Side-chain changes in a minibinder modelled against a BON domain-containing protein

The starting design is an 88-residue minibinder that sits with its first strand and several loops against a helical stretch of its target, a BON domain-containing protein from Planctomycetia.

Target sequence: MNHDSNQFDTTHSLDESSNSSNCCLATIARQRLHSSGYALLKLVQCEQKNGVIVIRGTVSSYFLKQIAQEQLRSIQGMTHIVNELVVQKEL

Starting binder sequence: QSSSIRQYRLWILNDDDPVLKRAYEEIVRRLRAIPGVTVRERENPEYLELEARFRSDSDGLANRIKAAARAVVDDDGDPLFVAVRPLQ

Modelled complex:
Amino acid sequence: MNHDSNQFDTTHSLDESSNSSNCCLATIARQRLHSSGYALLKLVQCEQKNGVIVIRGTVSSYFLKQIAQEQLRSIQGMTHIVNELVVQKEL
Amino acid sequence: QSSSIRQYRLWILNDDDPVLKRAYEEIVRRLRAIPGVTVRERENPEYLELEARFRSDSDGLANRIKAAARAVVDDDGDPLFVAVRPLQ
């Protein structure tokens, strides 16, 4: 499958008003990390606070910590990324 | 006199982690030691960025820039740098 059409991209998800902006940016961030080709990045937790994307979790290298943020570099509507990934080489 | 200018962009996380800060300072030092390469530092909230500019074609300057970036490692000797990309 070469498209995200399997996801229910309906306009009715807009009814979640308490988390609507959190739902948009964090979902996009998670999808990008999921599509990155790095298995550990699929485990990264994505949150949104006031237009800021926060990523958390554990990765096995500084390279992966940096790659995770690079995947999110140009998300429209985001002000900046807070990278709270912890590097733990003994995973 | 119209030899083209080439440049590479290098970047590392703009993060308070002392490993990443030491790595940034080391790559700046190594790049500035390469004769014929001009280094400009740029900062944004997410990345510490470097532009390494040089006139084409000393064959080896692109390779020396890449080698300098690859020489920068963490305290365990593992590779650290995120990206080295040519700019137009």

On the binder's first strand, Trp11 hydrogen-bonds to target Glu70, Leu13 rests against target Lys65, Gln66 and Gln69, and Arg9 lies near the like charge of target Arg73. Binder Asp17, Val19, Leu20 and Leu80 gather around target Tyr62. Binder Tyr47 meets target Gln69, Glu70 and Arg73, while binder Glu46 reaches target His80 and Ile81. Salt bridges join binder Asp15 to target Lys65, and binder Asp74, Asp76 and Asp78 to target Lys89.

All structures and outcomes here come from computation rather than measurement. Each design alters the binder and is compared with its parent, the best design up to that point.

(1) Ile12Thr looks like a large step backward in predicted binding. Ile12 only grazes target Gln66, yet with threonine the binder cannot be placed reliably. Side chains alternate along a strand, so this one probably faces the binder's core while Trp11 and Leu13 face outward. A smaller, polar residue may support the strand less well.

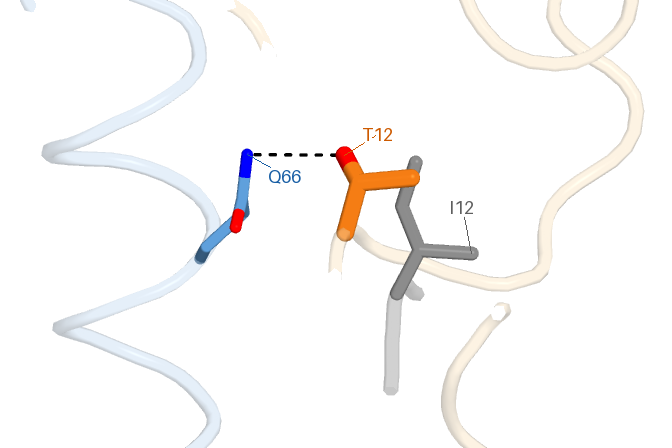
Ile12Thr beside target Gln66, with the old side chain in gray, the new one in orange and the target in blue. The close-ups each come from a single predicted structure, whose polar contacts are dashed; only those that persist from model to model count as bonds in the text.

(2) The Arg85Ile design is predicted to bind more strongly than the parent. Arg85, in a loop, has no lasting target contact, whereas isoleucine brushes target Arg73. Binder Leu13 trades packing against target Gln66 for Asn83, and binder Asp74 gains contact with target Tyr62. Removing a positive charge near Arg73 plausibly eases repulsion. This design becomes the parent.

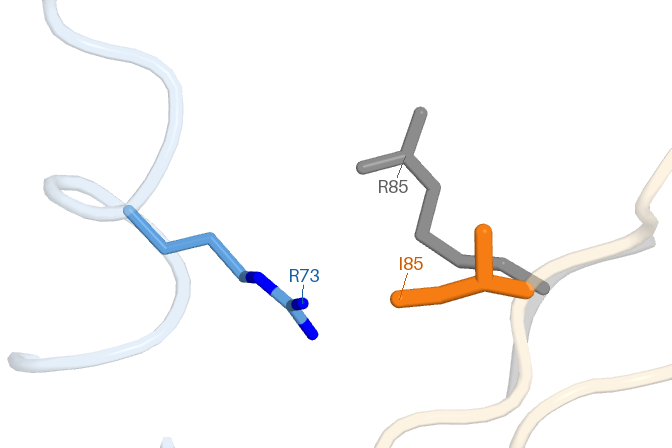
Arg85Ile beside target Arg73, with the earlier binder superposed on the new pose.

(3) Against the parent, Asp17Ile is computed to be far worse. Asp17, in the loop after the first strand, both hydrogen-bonds to target Tyr62 and lies against it. Isoleucine has no side-chain group able to make that bond, which may be why no dependable binding arrangement emerges.

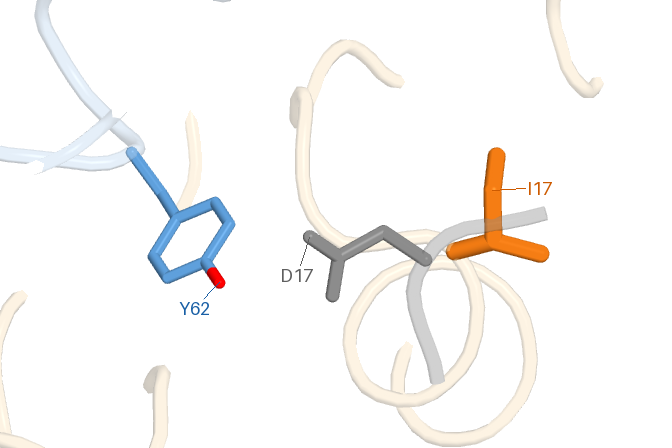
Asp17Ile superposed on the parent's pose, with target Tyr62.

(4) Predicted binding after Phe81Leu is much weaker. In the parent, this loop phenylalanine lies against target Phe63, Gln66, Ile67 and Glu70, and its backbone hydrogen-bonds to Gln66. With leucine, the binder's position becomes uncertain. Hydrophobicity alone seems insufficient for this patch, which a broad, flat ring presumably covers better.

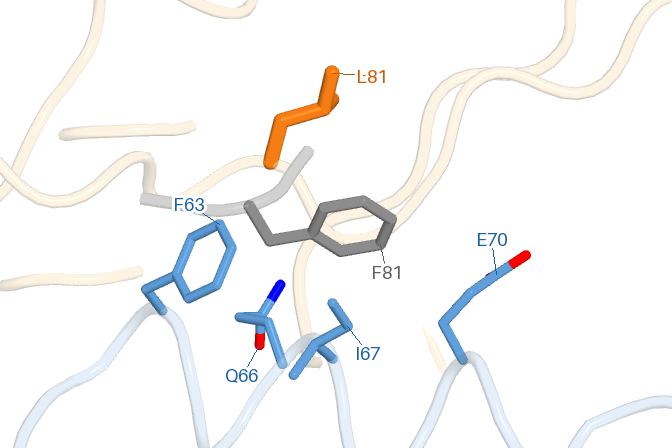
Phe81Leu superposed on the parent's pose, with target Phe63, Gln66, Ile67 and Glu70.

(5) Leu80Val is expected to weaken binding greatly. Leu80, in the same loop, leans on target Tyr62, and the valine design yields no trustworthy complex. Valine is shorter and branches closer to the backbone, so it may fit poorly in the loop as this parent holds it.

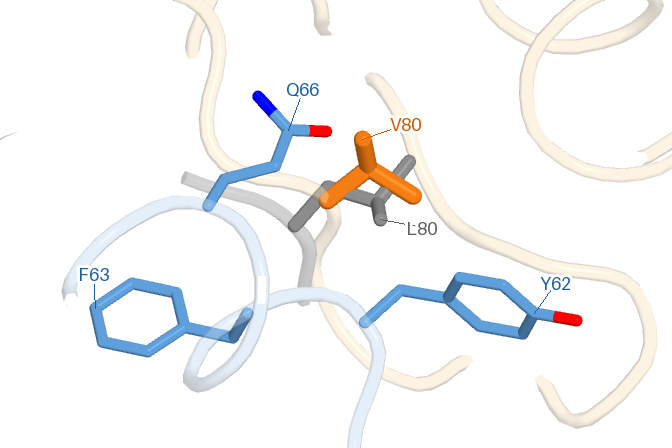
Leu80Val with target Tyr62, Phe63 and Gln66.

(6) Ala68Val+Leu80Val+Ala83Pro looks like a large improvement in predicted binding. Position 68, in the binder's second helix, has no steady target contact before or after. Val80 meets target Tyr62 as leucine does. Pro83 keeps alanine's light touch on target Glu70 and adds one on Gln66, which binder Trp11 now also contacts. Since Leu80Val alone fares badly, one or both companion changes make the difference, perhaps by stiffening the loop or filling out the core. All three are carried forward.

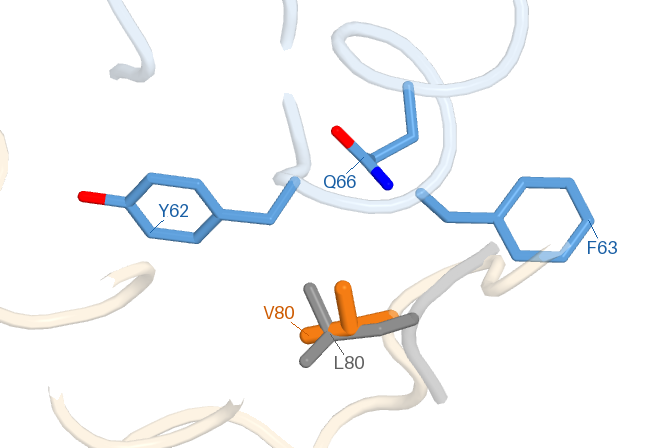
Leu80Val within the combined design, with target Tyr62, Phe63 and Gln66.

(7) The Asp74Glu design is predicted to bind much more weakly than the parent. Asp74, in a loop, contacts target Tyr62 and forms a salt bridge with target Lys89; glutamate keeps neither interaction. Binder Glu46 also loses target His80 and Ile81, and binder Tyr47 stops packing against target Gln69. The charge is unchanged, so the extra length probably fits badly and shifts the binder.

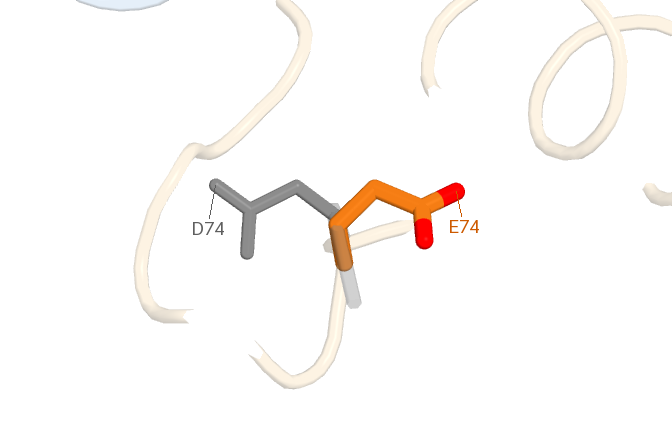
Asp74Glu, with the earlier binder superposed on the new pose and no target residue near enough to draw.

(8) Relative to the parent, Ile12Ser is modelled as far worse. Isoleucine's marginal contact with target Gln66 hardly explains why the serine design lacks a well-defined placement. As with threonine, the likelier cause is lost hydrophobic support beneath the first strand.

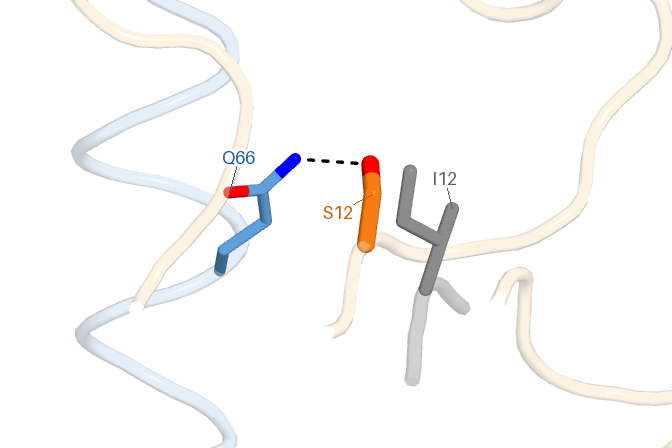
Ile12Ser beside target Gln66.

(9) Computed binding after Trp11Met+Leu13Tyr+Tyr47Phe is much weaker. In the parent, Trp11 spans target Gln66, Gln69, Glu70 and Arg73, and Tyr47 engages Gln69 and Arg73; neither replacement holds a steady contact. Leu13 lies against target Lys65, Gln69 and Asn83, whereas Tyr13 meets Gln66, Gln69 and Glu70, hydrogen-bonding to the last. Binder Leu20 gains target Gln66, but the Asp15 salt bridge goes, as do the Asp17 hydrogen bond and Val80 contact with target Tyr62. The interface appears to slip, and no single change can be blamed.

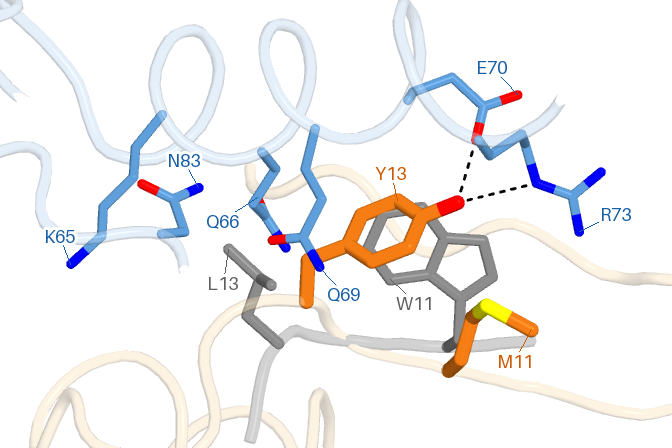
Leu13Tyr and Trp11Met with target Lys65, Gln66, Gln69, Glu70, Arg73 and Asn83.

(10) Leu13His+Asp74Val+Asp76Gln is expected to weaken binding sharply. It puts a polar ring in place of the strand leucine and removes two loop carboxylates that pair with target Lys89. No reliable complex results. Poorer packing and lost charge pairing are both plausible causes, and this design does not separate them.

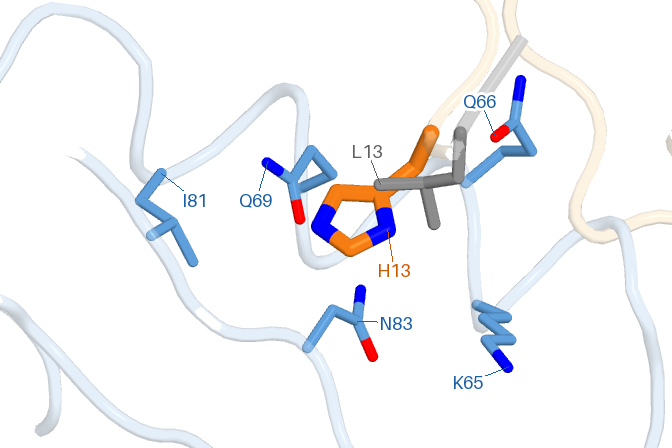
Leu13His superposed on the parent's pose, with target Lys65, Gln66, Gln69, Ile81 and Asn83.

(11) Pro79Ile looks like a major setback in predicted binding. Pro79 only skims target Phe63, so direct contact does little to explain why the isoleucine design has no settled position. Proline restricts the backbone and may shape the loop that presents binder Val80 and Phe81.

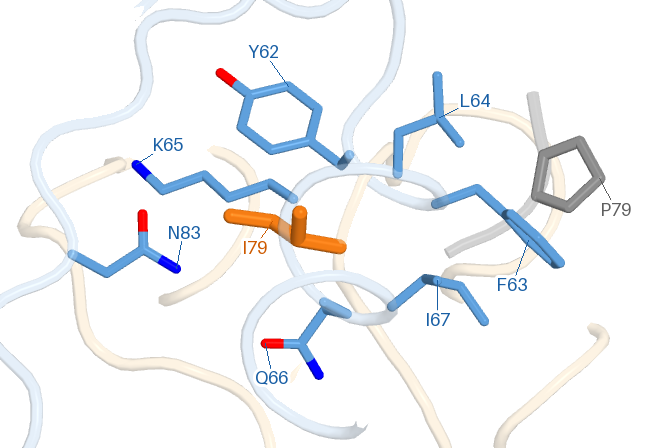
Pro79Ile superposed on the parent's pose, with target residues including Tyr62, Phe63 and Gln66.

(12) The Leu13Trp+Asp17Leu+Tyr47Gln design is predicted to bind far more weakly than the parent. It adds bulk where Leu13 fits against target Lys65, Gln69 and Asn83, removes a hydrogen-bond partner of target Tyr62, and takes away the ring beside target Gln69 and Arg73. The binder's placement becomes doubtful. Asp17Leu recalls the unfavorable Asp17Ile, but any of the changes could contribute.

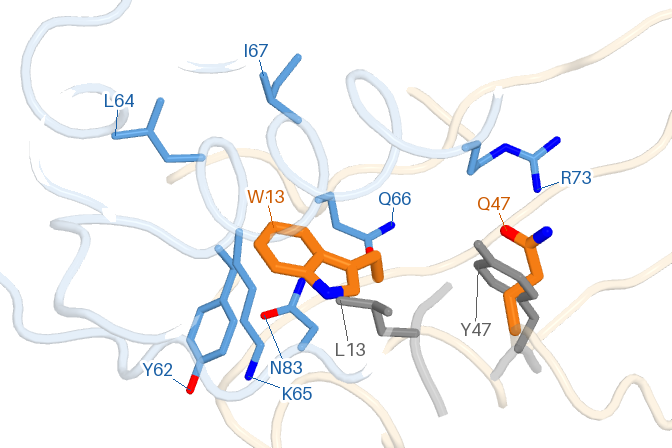
Leu13Trp and Tyr47Gln superposed on the parent's pose, with target residues including Lys65, Gln66, Arg73 and Asn83.

(13) Against the parent, Ile12Phe is computed to be far worse. Both side chains only graze target Gln66, but other contacts move. Binder Trp11 loses target Gln69, binder Tyr47 loses its hydrogen bond to that residue, and binder Leu13 shifts its packing from target Asn83 to Gln66. Together with the threonine and serine results, this suggests that the strand depends on isoleucine's size and shape as well as its hydrophobicity.

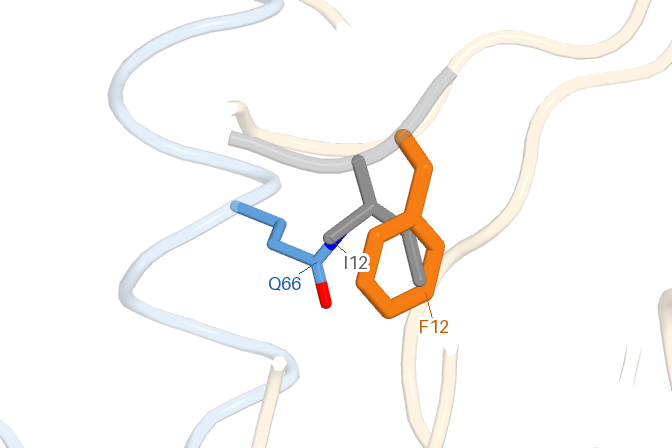
Ile12Phe beside target Gln66.

(14) Modelled binding after Leu13Lys is much weaker. Leucine nestles against target Lys65, Gln69 and Asn83, with a backbone hydrogen bond to Gln66, and lysine retains none of this. Binder Trp11 also loses target Gln66 and Gln69, and binder Tyr47 loses its hydrogen bond to Gln69. A positive charge is probably costly to bury here, particularly beside Lys65.

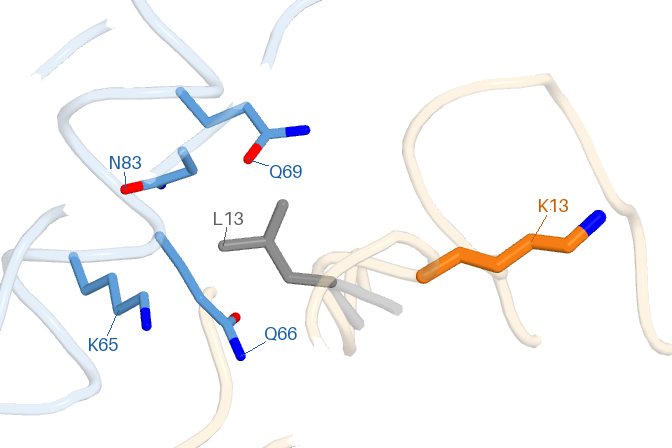
Leu13Lys with target Lys65, Gln66, Gln69 and Asn83.

(15) Asp15Glu+Asp17Ser+Val80Ala is expected to weaken binding greatly. The first change lengthens the loop residue paired with target Lys65, and the others shrink side chains that touch target Tyr62. No convincing bound arrangement remains. A looser enclosure of Tyr62 or a misaligned salt bridge could be responsible.

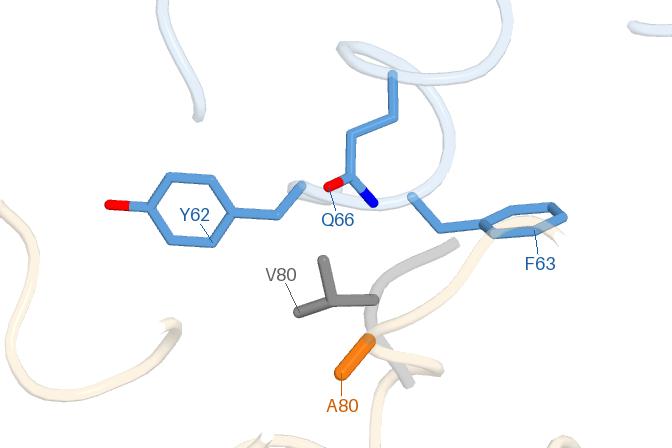
Val80Ala with target Tyr62, Phe63 and Gln66.

(16) Arg55Pro looks like an improvement in predicted binding. Neither arginine nor proline at this third-strand position makes a sustained contact with the target, so the contacts do not explain the gain. An indirect effect on the binder's shape or net charge is possible. This design becomes the parent.

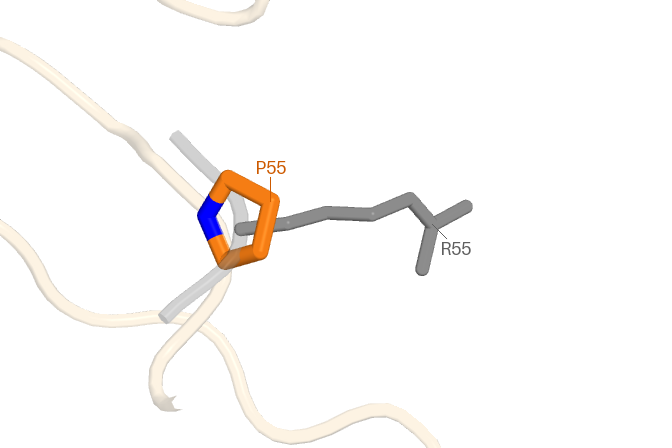
Arg55Pro, with no target residue near enough to draw.

(17) The Tyr47Phe design is predicted to bind more weakly than the parent. Here Tyr47, on the third strand, lies against target Gln69 and Arg73 and hydrogen-bonds to both; phenylalanine keeps only the packing with Gln69. Binder Ile85 gains packing against Arg73 while binder Trp11 loses it, and binder Glu46 loses its bond to the backbone of target Ile81. The hydroxyl seems to secure this polar edge of the interface.

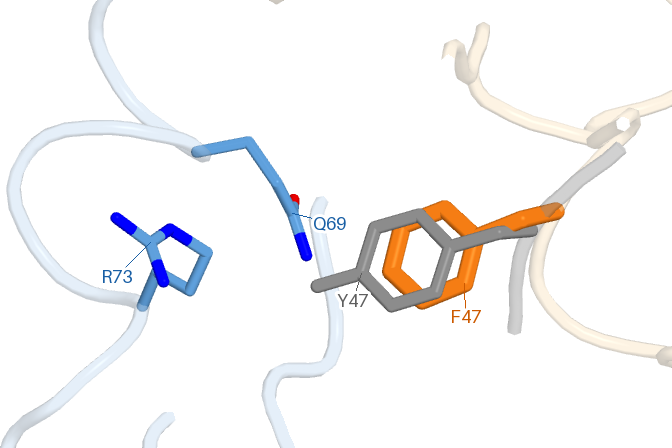
Tyr47Phe with target Gln69 and Arg73.

(18) Relative to the parent, Leu20Arg is modelled as far worse. Leu20, in the first helix, forms part of the wall around target Tyr62, and with arginine the binder finds no clear seat. A long, charged side chain probably disrupts the close nonpolar packing around that ring.

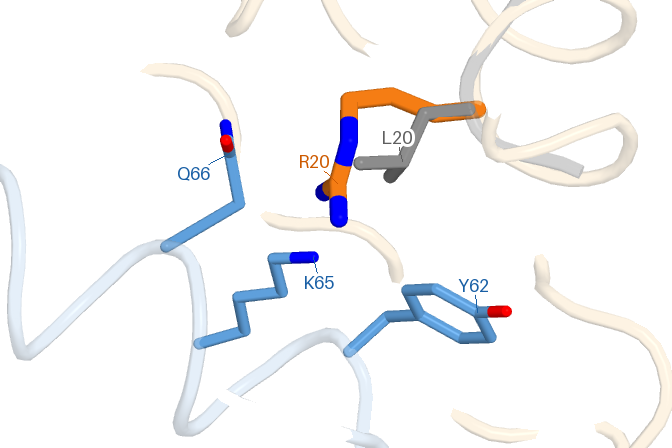
Leu20Arg superposed on the parent's pose, with target Tyr62, Lys65 and Gln66.

The best design overall is design 16, which carries Arg55Pro+Ala68Val+Leu80Val+Ala83Pro+Arg85Ile. It is predicted to bind far better than the starting design, and its interface is modelled with confidence.

Final binder sequence: QSSSIRQYRLWILNDDDPVLKRAYEEIVRRLRAIPGVTVRERENPEYLELEARFPSDSDGLANRIKAVARAVVDDDGDPVFVPVIPLQ

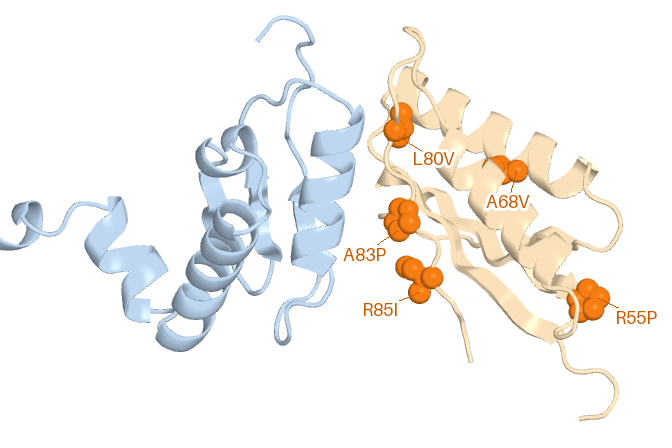
The whole final complex, with the target in pale blue, the binder in pale orange and side chains that differ from the start as orange spheres.

Against this target, the predictions favor a binder that covers the helical face from Phe63 to Arg73 with well-fitted side chains. On the binder, these are an aromatic ring at Phe81, an uncharged aliphatic residue at Leu13 and a ring with a hydroxyl at Tyr47. Trp11 also makes broad contact, though it is never changed alone. The backbones of binder Trp11, Leu13 and Phe81 hydrogen-bond to target Gln66.

Around target Tyr62, the favored arrangement combines nonpolar binder residues at 19, 20 and 80 with a hydrogen-bonding Asp17. Binder aspartates at 15, 74, 76 and 78 answer target Lys65 and Lys89, and at position 74 length appears to matter even when charge is kept.

The predictions also favor residues with little direct contact: the binder's original Ile12 and Pro79, isoleucine over arginine at 85, proline at 55, and Val68 and Pro83 taken together with Val80. They disfavor positive charge at binder positions 13 and 20, a nonpolar residue at 17, polar or aromatic replacements at 12, loss of the ring at 81 or the hydroxyl at 47, and valine at 80 without its companion changes.